Student: The target is a ketosteroid isomerase-related protein from Bradyrhizobium.

Its sequence is: MPSHVDLAKLFLNILGSGNLSSLKDIFSEDIRIEYPGLRAVTGSGKVVLLLKRIFSQFETLRFEALDFIQDGEKLCVTWKNDGRLKTGDAFRNEGATVLHIKNGAIDYVSDYFKYDRKDTQP

The starting minibinder is: MEEIEEILKALEKLLKKLRKHPFAYRMIEDFIKEIREAMRKGDYKEAASLAKQAVAMALLARENFGLGGEDDFFARVQ

Predicted complex (target, then binder):
């Protein structure tokens, strides 16, 4: 069985891959995401829809996982990313993602970003 | 093409309800811009694909912020 760390790495790799449909293979049916600028979104179909749209802006994107802090079903992964928007602009951010993992599936995601994005400002 | 224009009008009405939710506002606004650009280029397959995605995202945003309208396009497609 993949470790919680293995699932977190896989999650980040999928986000950078441009093939986000495979997220449903690692998400629980009732996954809940808390993403800056939205109230909680529940349901694997809705969460995949949201993430597909958010990450569709990138021509390239690569995540580097940094630290993993695990306690039971909860895992926090810190990361850096870099890439290129489809507009041609360079992109980079850093952050932390809190995951809850049960029975080999992610059932909760909460993202925290280090740098501002204009579309997430209140 | 008439269906896409109907969708665009509905998305523009939804933007008015999203004024206090800038992330969702930006997502819907970006769909409108992309659909219009695809139409301008004559890429009607892309415009239809984007419109379908935009409707799905609009339903999500409408639910997320409790914007259920009694008499709007999105109430009819749920």
């Amino acid at each position: 069985m993949p470790s919680h760390v293995d699932l977190a790495k896989l999650f980040l790799n999928i986000l950078g891959s441009g093939n986000l449909s495979s997220l449903k293979d690692i998400f629980s049916e009732d996954i809940r995401i808390e993403y800056p600028g939205l109230r909680a979104v529940t349901g694997s179909g809705k969460v995949v829809l949201l993430l597909k749209r958010i990450f569709s802006q990138f021509e390239t994107l690569r995540f580097e996982a940094l630290d993993f802090i695990q306690d039971g079903e909860k895992l926090c992964v810190t990361w850096k990313n870099d890439g290129r928007l489809k507009t041609g602009d360079a992109f980079r951010n850093e952050g932390a993602t809190v995951l809850h993992i049960k029975n080999g599936a992610i059932d909760y995601v909460s993202d925290y970003f280090k740098y501002d994005r204009k579309d997430t400002q209140p | 093409m008439e269906e896409i224009e109907e969708i665009l009008k509905a998305l523009e009405k939804l933007l008015k309800k999203l004024r206090k939710h800038p992330f969702a506002y930006r997502m819907i606004e970006d769909f409108i811009k992309e659909i219009r650009e695809a139409m301008r280029k004559g890429d009607y397959k892309e415009a239809a694909s984007l419109a379908k995605q935009a409707v799905a995202m609009a339903l999500l945003a409408r639910e997320n912020f409790g914007l259920g309208g009694e008499d709007d396009f999105f109430a009819r497609v749920q």

All structures and binding effects discussed here are computed predictions rather than measurements.

What happens when the binder takes R26M and E63L?

Tutor: Binder R26 only grazes target K118, while binder E63 forms a salt bridge with target K46. The pair is predicted to be very harmful compared with the starting design, and no reliable bound arrangement emerges. Leucine cannot pair with lysine's charge, which may matter, but the mutations are not tested separately.

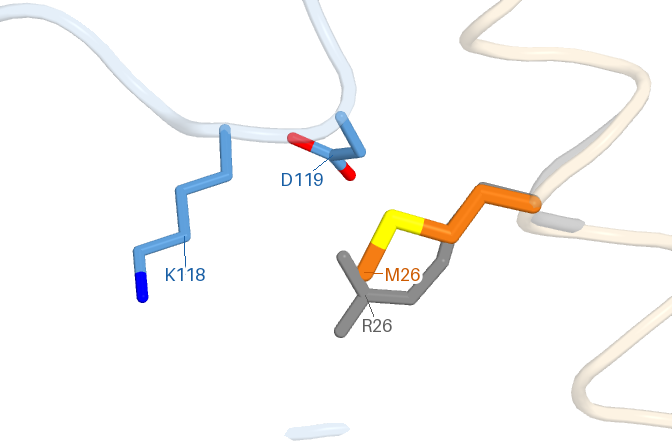
Binder R26M beside target K118 and D119, with the old side chain gray, the new one orange and target residues blue. Here and below, any dashes link polar atoms that lie close in one sampled model; the description keeps to bonds found in a majority of the models.

Student: How about M57I with N64M?

Tutor: Both sit in binder helix 3. M57 rests against target L49 and R53; N64 touches target L38 and R39 and hydrogen bonds to the backbone of R39 and A40. The predicted loss is large, with the binder's placement uncertain. A plausible cause is that methionine lacks asparagine's hydrogen-bonding amide.

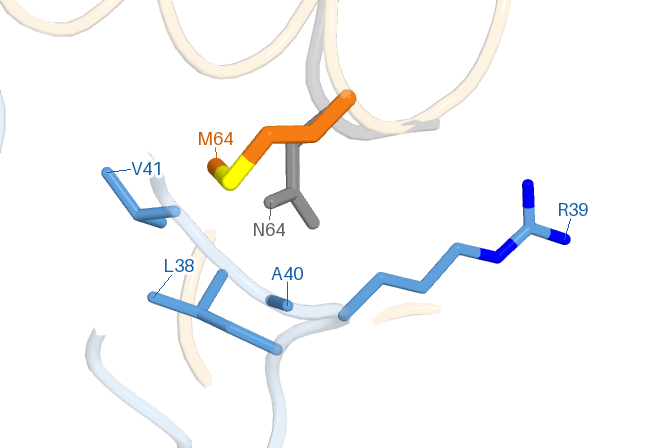
Binder N64M with target L38, R39, A40 and V41.

Student: And F23Y with M57F?

Tutor: F23, in binder helix 2, nestles against target Y35, G37, L38 and I54, and M57 meets target L49 and R53. This variant is predicted to destabilize the complex greatly. Its contacts cannot be trusted, but tyrosine's hydroxyl may suit that largely nonpolar patch poorly, and a rigid ring may not fit where methionine bends.

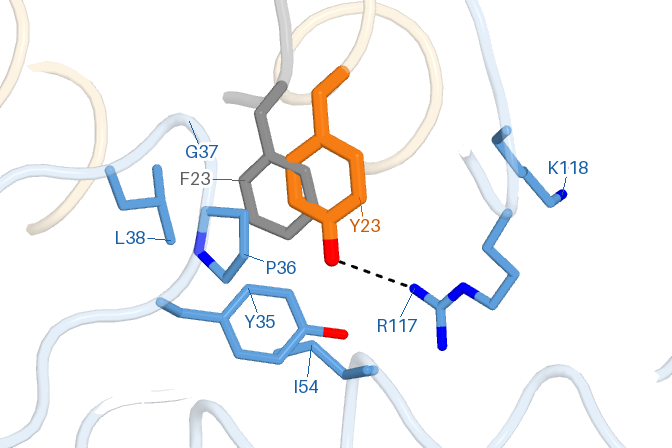
Binder F23Y among target Y35, P36, G37, L38 and I54.

Student: What do E34D and M57W do?

Tutor: Binder E34, in helix 2, makes a salt bridge to target R53, which M57 also touches along with target L49. The result is a large predicted loss, without a dependable pose. Aspartate may be too short to reach the arginine, or tryptophan too bulky beside it.

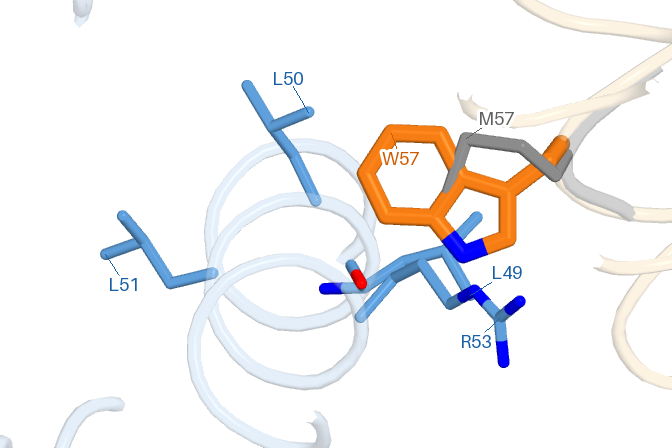
Binder M57W near target L49, L50, L51 and R53.

Student: Suppose the mutations are F31E and A56D.

Tutor: Binder F31 lies against target R53, and binder A56 against target L49. Together the mutations are predicted to be harmful. Both contacts persist, and E31 adds a salt bridge to R53, but binder N64 loses touch with target L38. The new bridge perhaps cannot repay removing a ring and putting a charge against leucine.

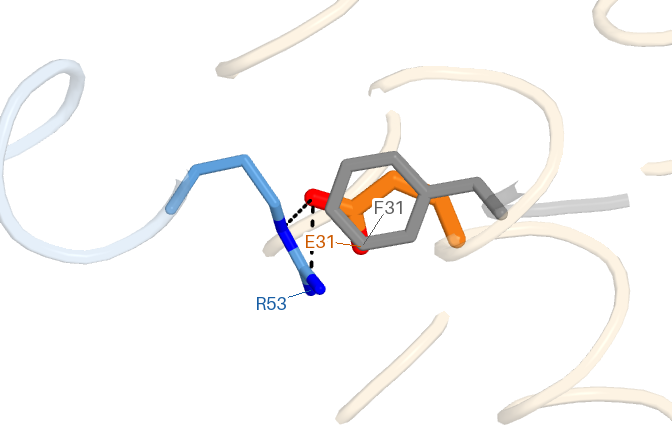
Binder F31E next to target R53.

Student: What about F23V and R26E, both in helix 2?

Tutor: Binder F23 covers target Y35, G37, L38 and I54, while R26 brushes target K118. The variant is predicted to be strongly harmful and has no clear placement. Valine may be too small to cover that patch, though the charge reversal could also contribute.

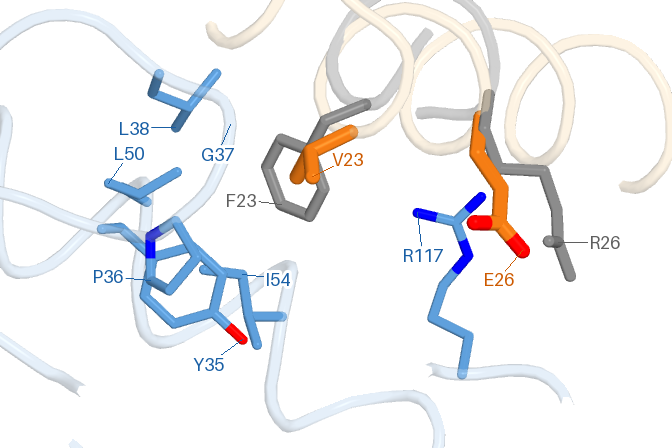
Binder F23V and R26E with target residues including Y35, L38, I54 and R117.

Student: How does P22V with M27F fare?

Tutor: In binder helix 2, P22 has no lasting target contact, whereas M27 leans on target L50 and R53. A large loss is predicted, and the bound geometry is unresolved. Phenylalanine might crowd the space that methionine fills, or replacing proline might alter the helix.

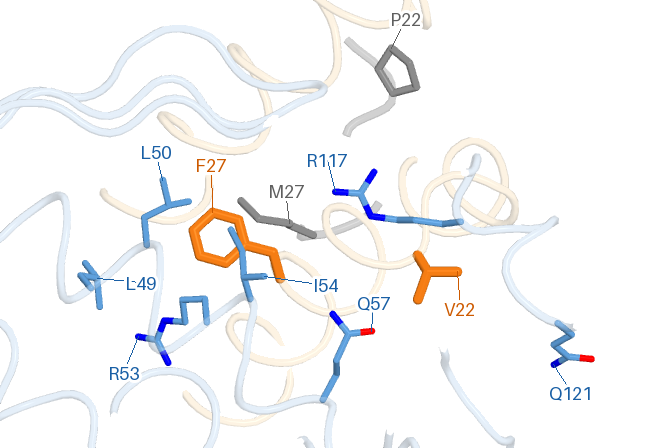
Binder M27F and P22V with target residues including L49, L50, R53 and I54.

Student: What if F23Y comes with F31V?

Tutor: These alter two binder rings: F23 against target Y35, G37, L38 and I54, and F31 against target R53. The combination is predicted to destabilize the complex severely, leaving no trustworthy pose. Both variants containing F23Y fare badly, which casts suspicion on the hydroxyl without isolating it.

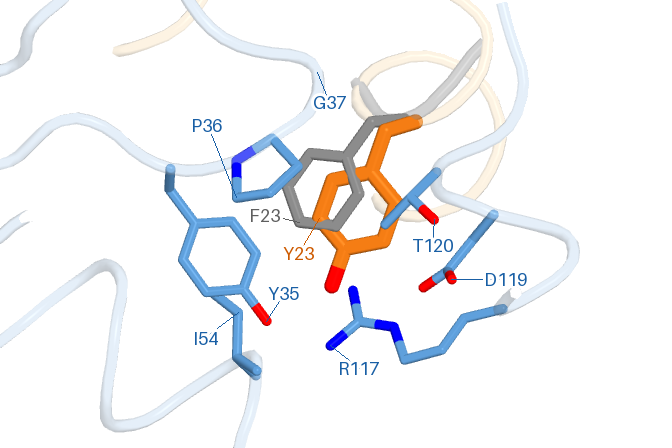
Binder F23Y with target residues including Y35, P36, G37 and I54.

Student: And D30S with F31Y?

Tutor: Both binder residues face target R53, D30 only skimming it and F31 resting on it. The predicted loss is again large. With no reliable structure, contacts offer no explanation, though tyrosine's hydroxyl may be hard to accommodate. The starting sequence remains the best design so far.

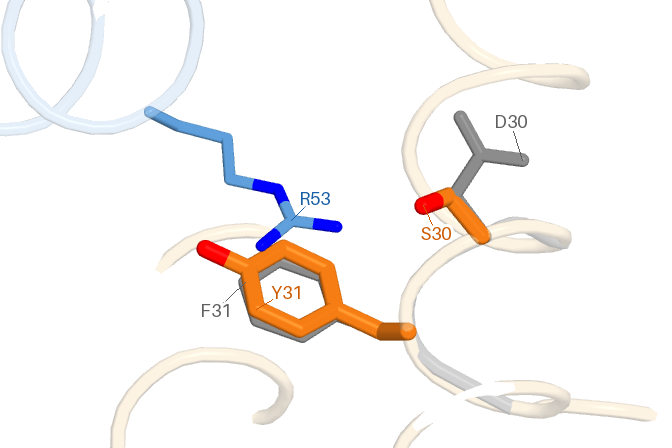
Binder F31Y and D30S beside target R53.

Student: What comes of M57I with A61F?

Tutor: In binder helix 3, M57 touches target L49 and R53, while A61 makes no consistent contact. This variant is predicted to stabilize the complex greatly and becomes the best design so far, so both mutations carry forward. I57 keeps L49 but leaves R53, and F61 reaches target L38, which binder N64 no longer touches. The ring probably supplies nonpolar packing where alanine falls short, although either mutation could contribute. Since M57I is tolerated here, N64M looks the likelier culprit in their earlier pairing.

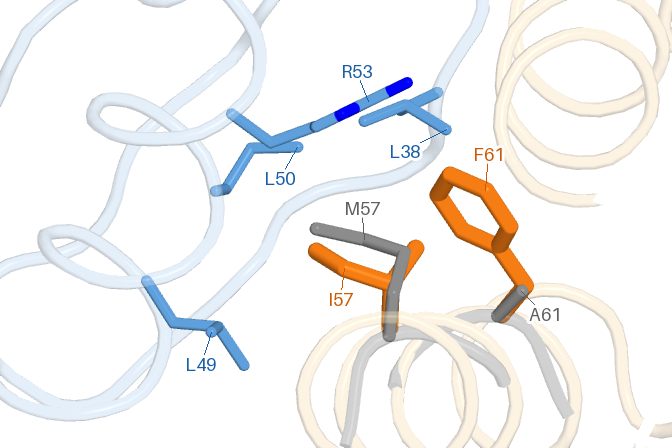
Binder M57I and A61F with target L38, L49, L50 and R53.

Student: On that design, what do E63W and N64E do?

Tutor: Binder E63 pairs with target K46, and N64 lies against target R39 while hydrogen bonding to the R39 and A40 backbone. Replacing them is predicted to be very harmful, and the binder finds no convincing position. Tryptophan removes a complementary charge, and glutamate's side chain cannot donate a hydrogen bond, so both polar attachments may suffer.

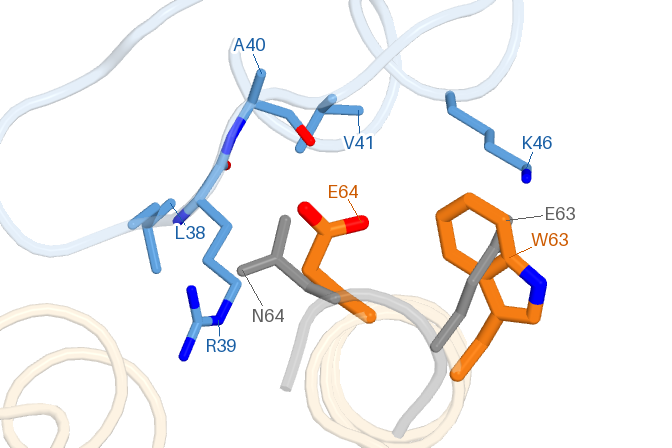
Binder N64E and E63W with target L38, R39, A40, V41 and K46.

Student: How about F31V with A56F?

Tutor: Binder F31 contacts target R53, and A56 contacts target L49. Against the best design so far, this is a large predicted loss. The new residues keep those partners, and binder I57 gains target R53, but binder L60 loses target K46 and binder R26 loses target D119. Shrinking one side chain while enlarging the other may shift how the helices sit.

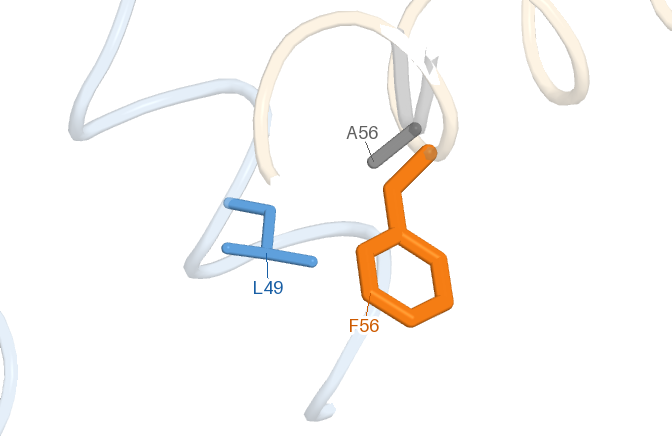
Binder A56F beside target L49.

Student: What about R19K and I32L?

Tutor: Neither binder R19, in a loop, nor I32, in helix 2, steadily touches the target. The mutations are predicted to be harmless but bring no gain, and are not kept. The new residues also stay off the target, which likely explains the indifference, although binder F23 loses a contact with target R117.

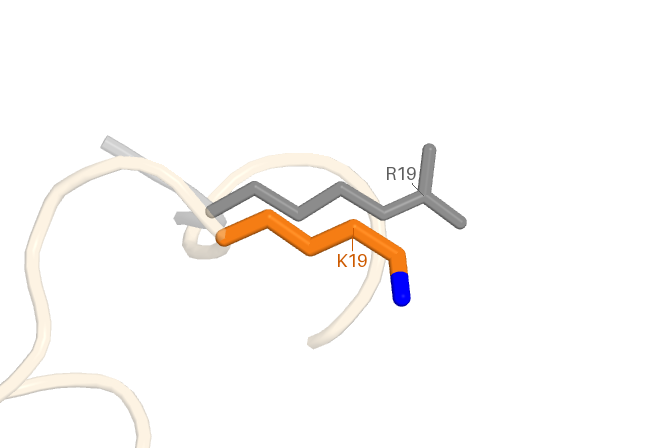
Binder R19K, with no target residue near enough to draw.

Student: And D30S with Q53E?

Tutor: Binder D30 just brushes target R53, and binder Q53, in helix 3, has no regular partner on the target. The pair is predicted to be helpful, and both join the best design so far. S30 hydrogen bonds to target R53, binder E53 lightly touches target L49 and R53, and binder F23 loses target R117. The hydrogen bond and a nearby negative charge may together suit the arginine. D30S also appears in the large loss with F31Y, so serine alone guarantees nothing.

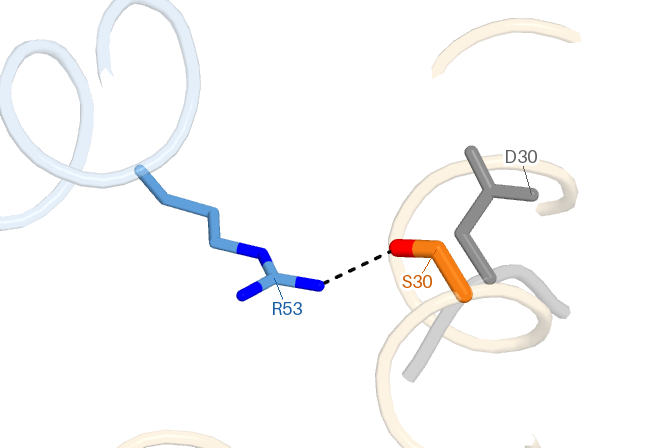
Binder D30S next to target R53.

Student: What follows from R26K with N64D?

Tutor: Binder R26 now rests on target K118, while N64 touches target R39 and bonds to the R39 and A40 backbone. The variant is predicted to destabilize the complex sharply. K26 makes a salt bridge to target D119 and hydrogen bonds to its backbone and to target T120. D64 still touches R39 and has a backbone hydrogen bond with it, but the bond to A40 disappears. Losing the amide may outweigh everything lysine adds, consistent with the other N64 replacements.

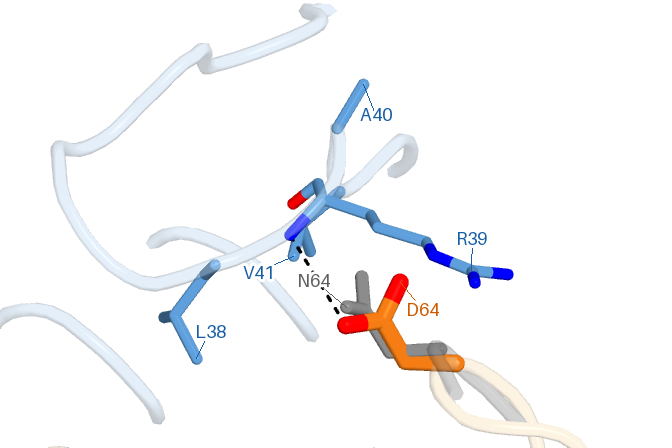
Binder N64D with target L38, R39, A40 and V41.

Student: What about E2S and E46K in the binder?

Tutor: E2, in helix 1, and E46, in helix 3, have no persistent target contacts. These mutations are predicted to be harmless, leaving things about level, and are not carried forward. Neither replacement engages the target, which is probably why so little changes.

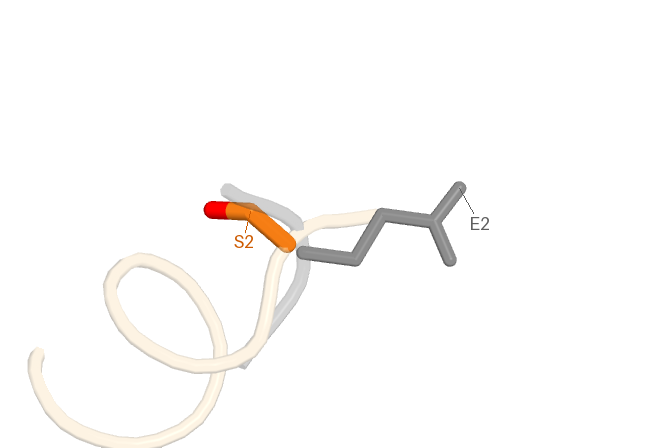
Binder E2S, with no target residue close enough to show.

Student: Which design comes out best overall?

Tutor: The one carrying D30S, Q53E, M57I and A61F, a large predicted gain over the start with a confidently modelled interface.

Its sequence is: MEEIEEILKALEKLLKKLRKHPFAYRMIESFIKEIREAMRKGDYKEAASLAKEAVAIALLFRENFGLGGEDDFFARVQ

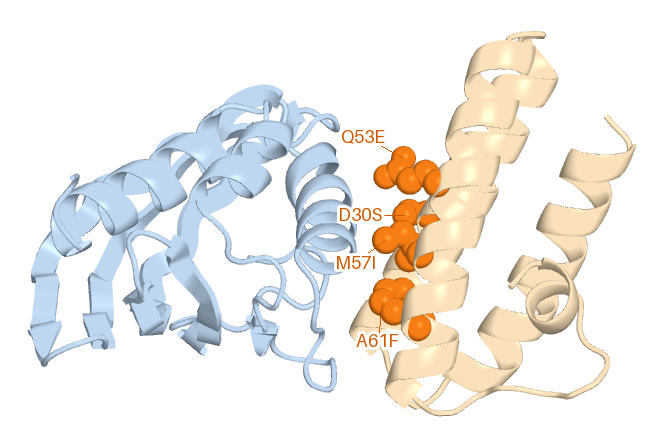
The final complex, with the target pale blue, the binder pale orange and side chains that differ from the start as orange spheres.

Student: So what does this target want from a binder?

Tutor: The predictions favor a nonpolar face built from binder helices 2 and 3. On helix 2, F23 covers target Y35, L38 and I54, and flexible M27 meets target L50, R53 and I54. On helix 3, small A56 and branched I57 share target L49, L60 touches target V41 and K46, and the rings of F61 and F65 lie against target L38.

They also favor well-placed polar partners. Target R53 receives a hydrogen bond from binder S30, a salt bridge from E34 and packing from F31, with binder E53 nearby. Target K46 pairs with binder E63, and the backbone of target R39 and A40 bonds to binder N64, where the neutral amide appears preferable to an acid or a nonpolar chain.

Because the mutations come in pairs, the warnings are inferences. The predictions disfavor variants that replace binder F23, F31 or N64, disturb the glutamates at 34 and 63, put rings at 27 or 57, or bring charge or bulk to 56. Added bulk accompanies a predicted gain at binder position 61, where it reaches a target leucine, while an extra salt bridge is no assurance of a gain when existing packing or backbone hydrogen bonds are given up.